# Nanobody replacements against a rotifer Gag protein

The target is Gag protein from Rotaria magnacalcarata, possibly a single domain of it.

Target sequence: MESNSFVNLIQSTALKELPKFTSDPQQKVTQFIDGVERFGTFTKLNESLLHTIATIELGGAAFNWYDNNKETLRSCRELKQHLRERFKPSLSTAKTQLK

Starting nanobody, numbered sequentially: QVQLVESGGGLVQAGGSLRLSCAASGRGVILFRIGWFRQAPGKEREIVGAILILLGNTYYADSVRGRVTISRDYAQNTVYLQMNSLKPEDTAVYYCAASSKLTPDSYLRPEDYDYWGQGTQVTVSS

A model of the two together, with the target as the first chain:
Amino acid sequence: MESNSFVNLIQSTALKELPKFTSDPQQKVTQFIDGVERFGTFTKLNESLLHTIATIELGGAAFNWYDNNKETLRSCRELKQHLRERFKPSLSTAKTQLK
Amino acid sequence: QVQLVESGGGLVQAGGSLRLSCAASGRGVILFRIGWFRQAPGKEREIVGAILILLGNTYYADSVRGRVTISRDYAQNTVYLQMNSLKPEDTAVYYCAASSKLTPDSYLRPEDYDYWGQGTQVTVSS
């Protein structure tokens, strides 16, 4: 971070780019996971903090699922893997049916 | 909601040091900006410094630059204000405040912050 104004602009930009995921039909779980990973790479956060951030950005049914299953979702790796399995293609299938 | 509780204030002699704590709670507070403010009797509340909890970036007011350090402990969601070389003019009630609003020009004024602690008194004797 290289300028004084940069701190506030970078904060606002980085946090605005952090995706949210509620499992609504419009959302793709893979896009959420990819966005969290990009945020982690850009900010150089450790895995524990990245896990915390990801759980904060879950909402609605996705958060309820997380909250009910925490014991198997303790790491960022486990969270990403189980998110992919739990919320797989039903969103993609719905979009395919729009034709 | 976000709650903030300051602690660590007290009486200290000039030249001494003191560390204040701001325990923050609430979902998502790690994404917030924490500001330390102080208010001496008869004066307006003024910024001492600020930190982004998540990213660790800090700001310090010129009046305290070089004498204070702001840090955080992720495990406890706690922000610290380390004050060294204290002077009688540092006597004030110190507040921590939090904002989820991250506009580039909105971190210096009390009105930029939505949540406030109750304050902790710091008194520096001559």

All structures and binding effects here are computed, and none is measured.

## Round 1: G28D

Could G28D, in CDR1, boost binding?

Prediction: No, it likely reduces binding sharply. The original glycine only grazes target I56, and with aspartate the binder finds no reliable pose. A negative charge may be unwelcome beside target E57.

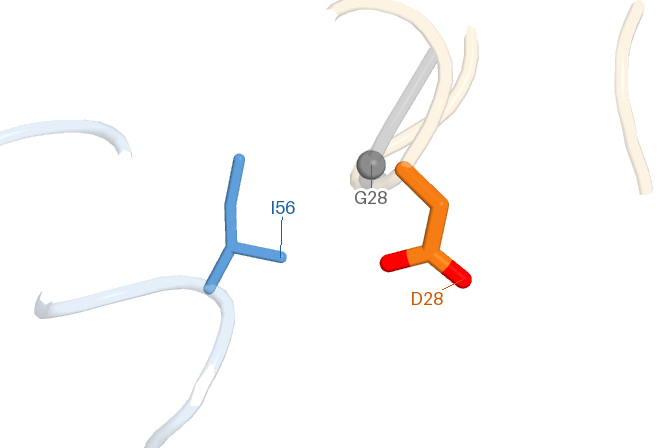
G28D overlaid on the earlier pose near I56, with the old side chain gray, the new orange and target residues blue. The close-ups each come from a single predicted structure, whose polar contacts are dashed; the text follows the consensus of the predictions, so the two can differ.

## Round 2: L55S

Put plainly, does L55S help or harm binding?

Prediction: It harms. This CDR2 leucine rests against target Q11 and T43, whereas the serine variant has no convincing placement. A small polar group probably cannot replace that packing, and the starting design remains the baseline.

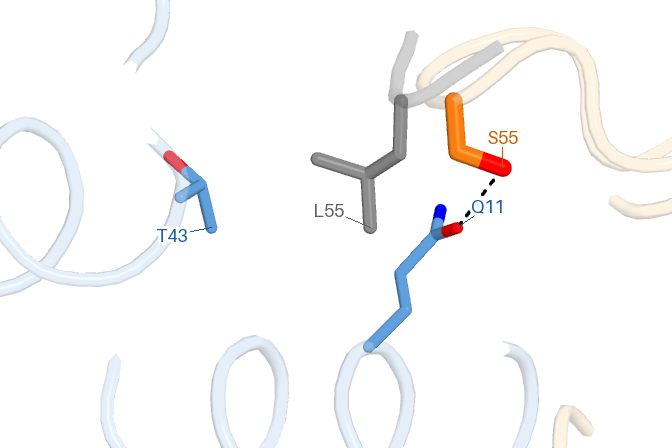
L55S with target Q11 and T43.

## Round 3: G28R

Does G28R reduce affinity?

Prediction: No, affinity seems to rise greatly. Arginine reaches where glycine cannot, forming a salt bridge with target E57, lying against I56 and hydrogen-bonding to its backbone. These gains apparently outweigh the nearby positive charge of target K20 and binder R27's lost hydrogen bond to the target L58 backbone. G28R joins the baseline.

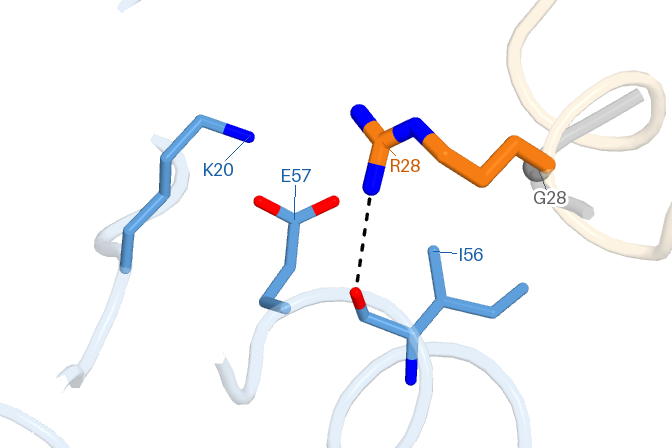
G28R with target K20, I56 and E57.

## Round 4: R28G/L52Q/Y107E

How does R28G/L52Q/Y107E stack up against the baseline?

Prediction: Behind it. The salt bridge disappears, binder Q52 trades target F6 and V7 for L15, and binder E107 gives up the tyrosine's contact with F6. The pose shifts, pulling binder R33, A50 and N57 off F6 too. New contacts elsewhere seem not to compensate, though no single replacement can be blamed.

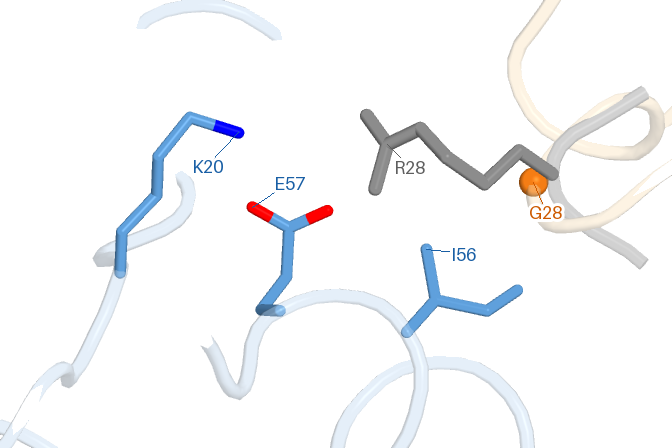
R28G with target K20, I56 and E57.

## Round 5: L31F/L55F/E111S

Could L31F/L55F/E111S boost binding?

Prediction: Yes, it likely does. Binder L31 meets only target I53, while F31 also reaches L15, L18, I56 and E57. Binder F55 keeps target Q11 and T43 and adds L15 and L45. Position 111 makes no lasting contact either way.

Binder R28 loses its hold on target I56, and binder R33 on F6. The broad rings plausibly repay this by covering more hydrophobic surface, but the credit cannot be divided. All three replacements enter the baseline.

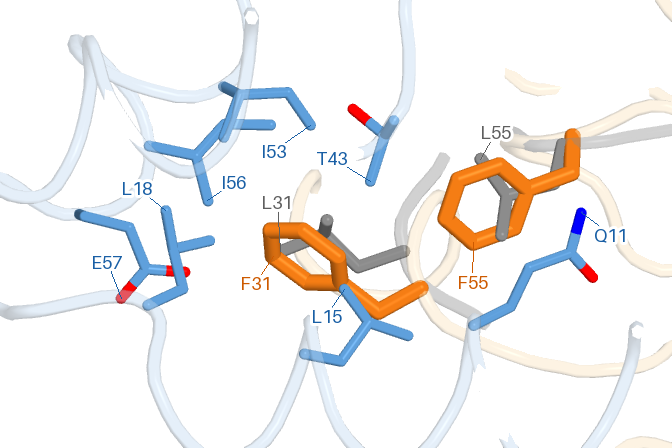
L31F and L55F with target Q11, L15, L18, T43, I53, I56 and E57.

## Round 6: R28L/L54M/D105E

Does R28L/L54M/D105E help or harm binding?

Prediction: It harms severely. No dependable pose emerges. In the baseline, binder R28 pairs with target E57, binder L54 nestles among target F39, L45 and I53, and binder D105 hydrogen-bonds to target S5. Leucine cannot form the salt bridge, but any of the changes could contribute.

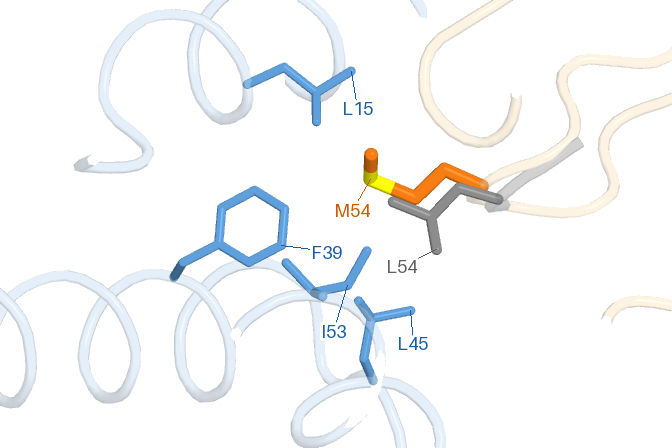
L54M overlaid on the earlier pose, with target L15, F39, L45 and I53.

## Round 7: R28Q

Does R28Q reduce affinity?

Prediction: Yes, affinity seems to fall steeply. Glutamine merely brushes target I56 and has no charge to pair with E57. Binder R27 also loses its hydrogen bond to target T55. Polarity alone appears insufficient here.

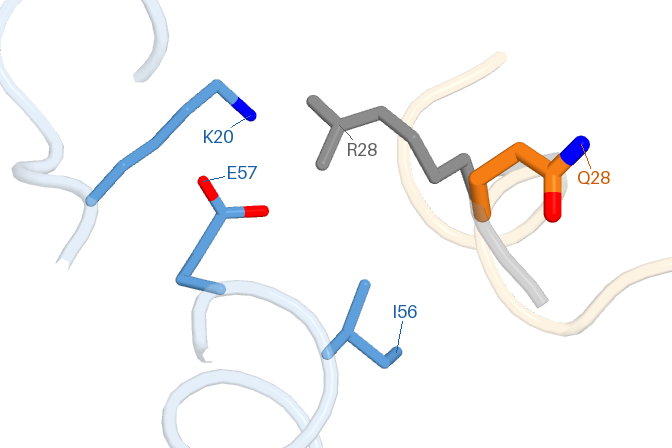
R28Q with target K20, I56 and E57.

## Round 8: F55D

How does F55D compare with the baseline?

Prediction: Far behind it. The ring sits against target Q11, L15, T43 and L45, while the aspartate variant cannot be placed reliably. Burying a charge against this partly hydrophobic patch is probably costly.

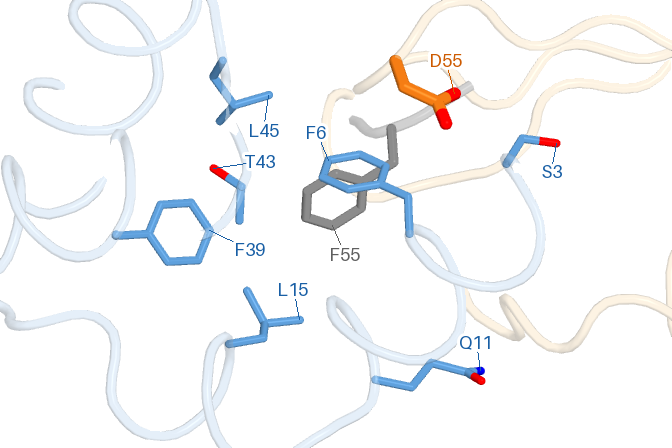
F55D with target residues including Q11, L15, T43 and L45.

## Round 9: F31L/L54P/F55L

Could F31L/L54P/F55L strengthen binding?

Prediction: No, it likely weakens binding greatly. The modelled pose becomes uncertain. Both rings touching target L15 revert to leucine, and proline replaces the leucine beside target F39, L45 and I53. Earlier baselines tolerate L31 and L55, so suspicion falls on proline, which may distort CDR2, although it is not tested alone.

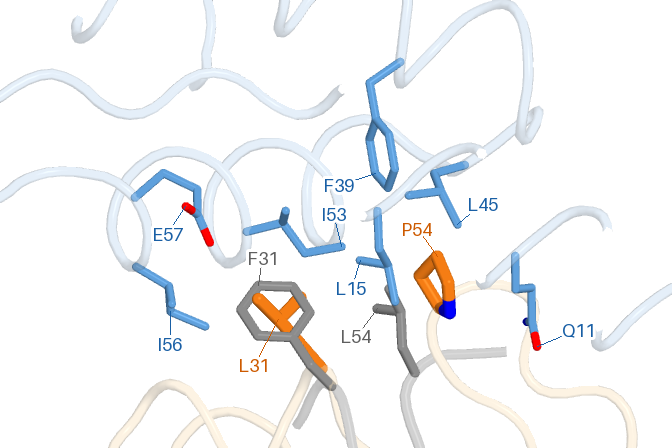
F31L and L54P with target residues including L15, F39, L45 and I53.

## Round 10: R28Y/L54M/D105T

Is R28Y/L54M/D105T a help or a harm to binding?

Prediction: A major harm. This variant lacks a trustworthy pose. It alters the binder's contacts with target E57, F39 and S5, as in round 6. Tyrosine's lack of positive charge is a plausible cause, leaving methionine's own effect unknown.

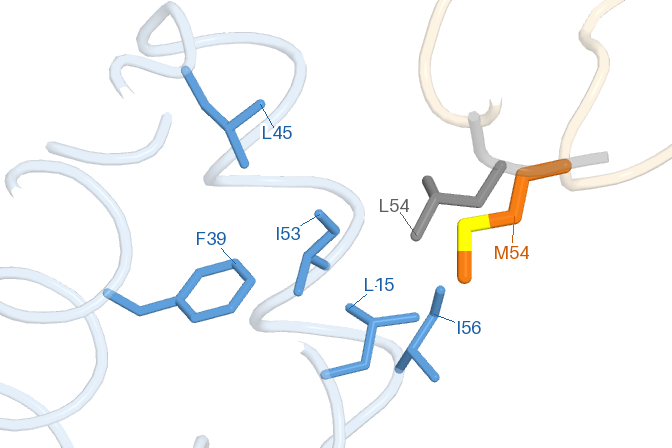
L54M with target L15, F39, L45, I53 and I56.

## Round 11: F55G

Does F55G lower affinity?

Prediction: Yes, affinity seems to drop sharply. Glycine leaves target L15, T43 and L45 and scarcely reaches Q11. Binder N57 and R27 also lose hydrogen bonds to target Q11 and T55. With serine and aspartate faring poorly too, position 55 appears to need hydrophobic bulk.

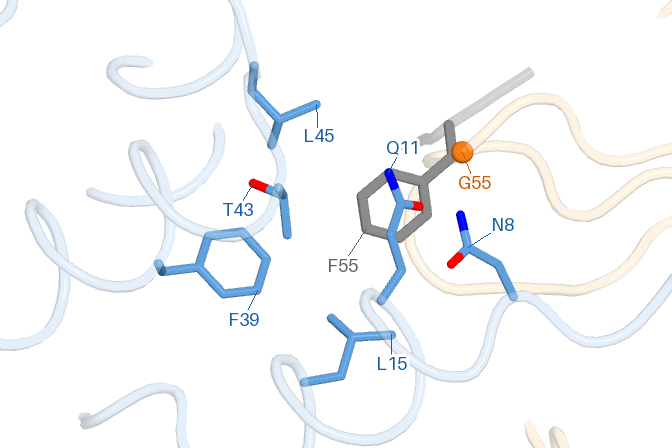
F55G with target residues including Q11, L15, T43 and L45.

## Round 12: R28G

Where does R28G alone stand against the baseline?

Prediction: Far behind it. The arginine that pairs with target E57 is gone, and no clear pose remains. Even with F31 and F55 present, the binder seems to depend on it.

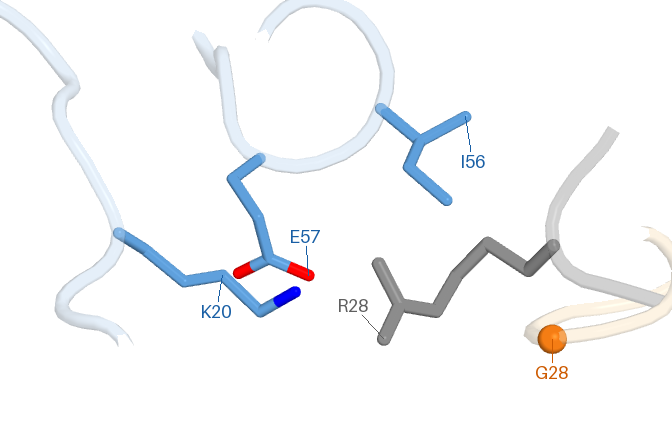
R28G with target K20, I56 and E57.

## Round 13: I30L

Could I30L boost binding?

Prediction: Yes, it likely does. This CDR1 isoleucine only skims target T52 and I56, whereas leucine settles against L49 and I56. Branching farther from the backbone may suit this helical surface better. Although binder P104 loses contact with target N8, I30L joins the baseline.

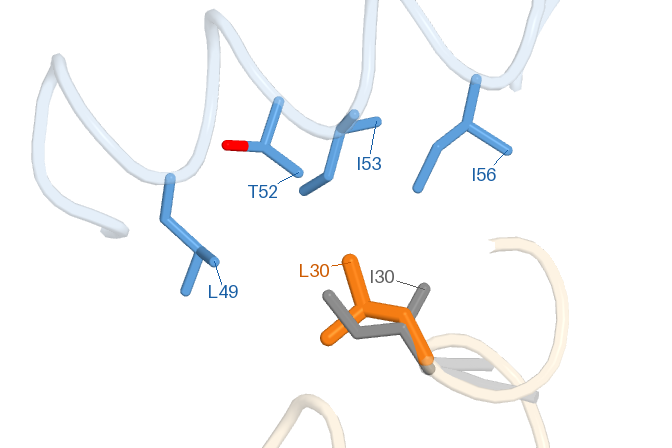
I30L with target L49, T52, I53 and I56.

## Round 14: R28K

Does R28K help or harm binding?

Prediction: It harms. In this baseline, arginine both lies against target I56 and pairs with E57. Lysine keeps the charge but loses the salt bridge, only grazing target K20 and I56. Arginine's longer reach and broad, flat tip probably matter as well.

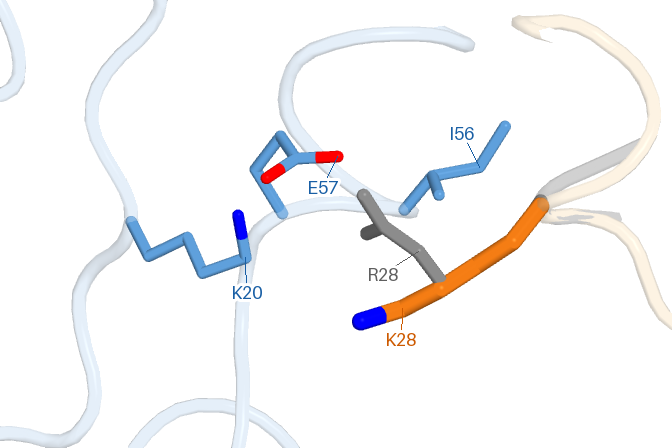
R28K with target K20, I56 and E57.

## Round 15: F31E/L54F/T58D

Does F31E/L54F/T58D reduce affinity?

Prediction: Yes, affinity seems to decrease greatly. The complex has no credible pose. Glutamate replaces a ring that meets hydrophobic target residues and acidic E57, a likely mismatch. Binder F54 may also crowd the leucine's site by target F39, while binder T58 has little contact to lose. Their separate effects are unresolved.

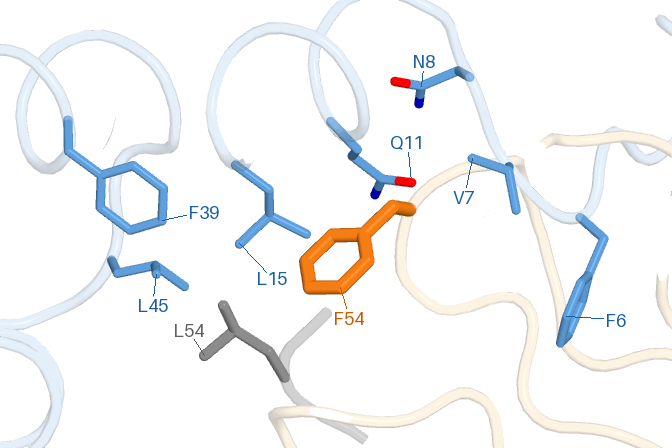
L54F overlaid on the earlier pose, with target residues including L15, F39 and L45.

## Round 16: Y59F

How does Y59F stack up against the baseline?

Prediction: Roughly level. Either ring rests on target F6, suggesting that the hydroxyl adds little. The baseline keeps Y59.

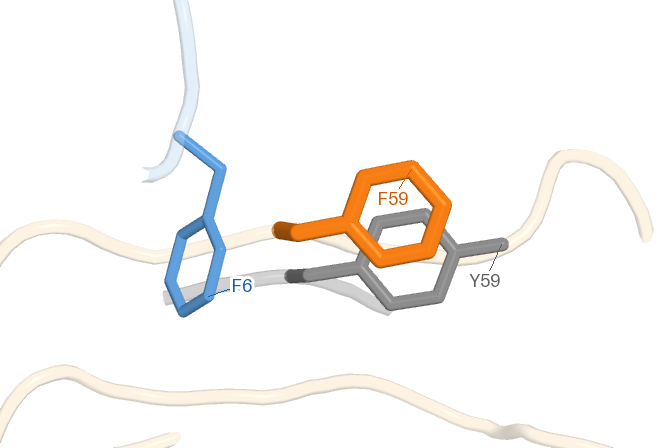
Y59F with target F6.

## Round 17: R27H/L30F/F31W

Could R27H/L30F/F31W improve binding?

Prediction: No, it likely reduces binding drastically. All three original residues touch target I56, and the variant has no well-defined placement. New or larger rings may overcrowd this stretch of CDR1, though none is tested separately.

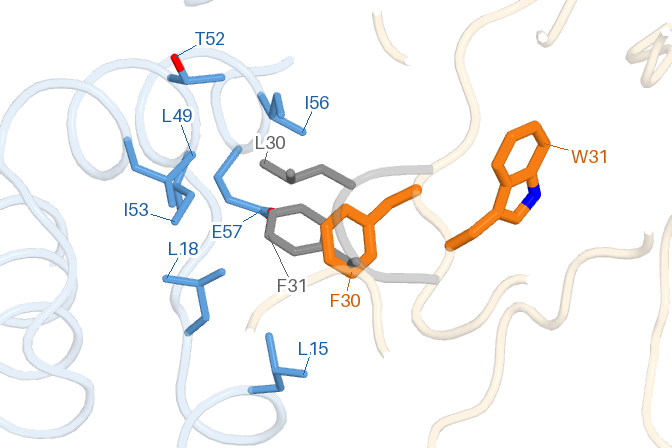
L30F and F31W overlaid on the earlier pose, with target residues including L15, L49, I53 and I56.

## Round 18: A50D

Does A50D help or harm binding?

Prediction: It harms. Alanine touches target F6, while aspartate holds no stable target contact. Binder N57 gains a hydrogen bond to target N8, but a charge seems a poor substitute for the methyl group beside that ring.

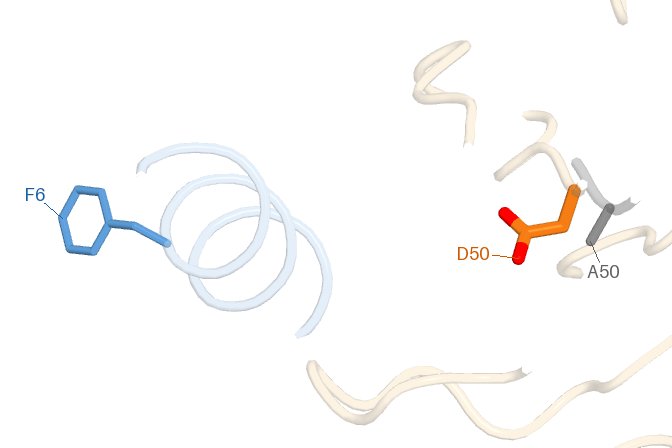
A50D with target F6.

## Round 19: L52V

Does L52V reduce affinity?

Prediction: No, affinity seems steady. Valine gives up leucine's contacts with target F6 and V7 and only brushes N8 and Q11, while binder L54 leaves target L49. A new backbone hydrogen bond from binder P104 to target N8 may offset these losses. The baseline keeps L52.

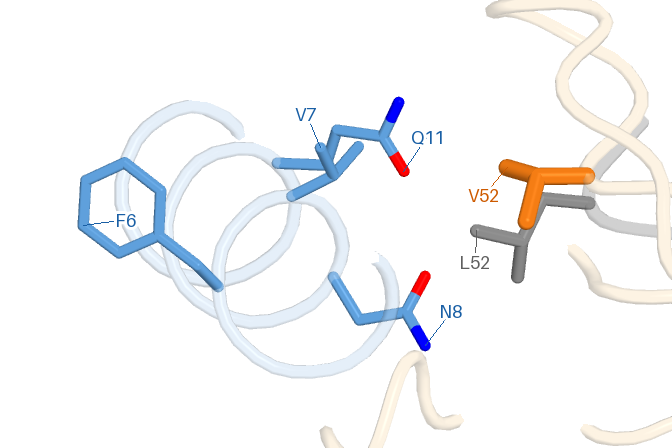
L52V with target F6, V7, N8 and Q11.

## What this target wants from a binder

The best design is the round 13 baseline, carrying G28R/I30L/L31F/L55F/E111S. It has a confidently modelled interface and is predicted to bind far better than the starting nanobody.

Final sequence: QVQLVESGGGLVQAGGSLRLSCAASGRRVLFFRIGWFRQAPGKEREIVGAILILFGNTYYADSVRGRVTISRDYAQNTVYLQMNSLKPEDTAVYYCAASSKLTPDSYLRPSDYDYWGQGTQVTVSS

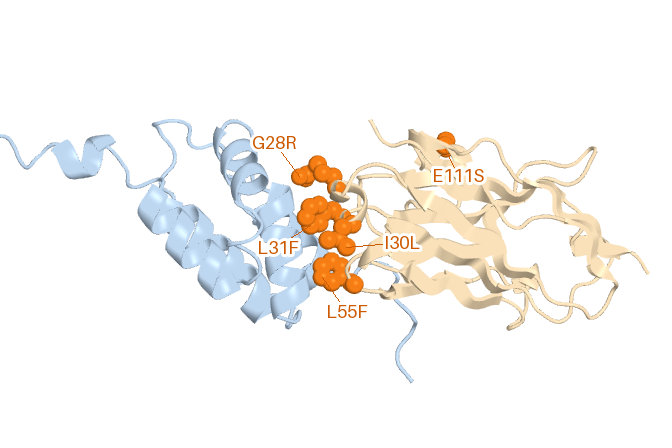
The final complex, with the target pale blue, the binder pale orange and side chains differing from the start as orange spheres.

In CDR1, the predictions favor arginine at 28, paired with target E57 and lying against I56. Every alternative tried there does worse, including lysine. They also favor leucine at 30 against target L49 and I56. Phenylalanine at 31 spans target L15, L18, I53, I56 and E57, though its benefit is seen only in combination.

In CDR2, they favor a large hydrophobic residue at 55, against target Q11, L15 and T43. Binder L54 sits among target F39, L45, L49 and I53, and is a sensible residue to keep, although it is never varied alone.

Target F6 is surrounded by binder R33, A50, L52, N57, Y59 and Y107. Here the predictions prefer alanine to aspartate at 50, while tolerating valine at 52 and phenylalanine at 59.

They argue against acidic residues at 28, 50 and 55 and against shrinking 55 to serine or glycine. More tentatively, they disfavor glutamate at 31, proline at 54 and crowding CDR1 with several new rings.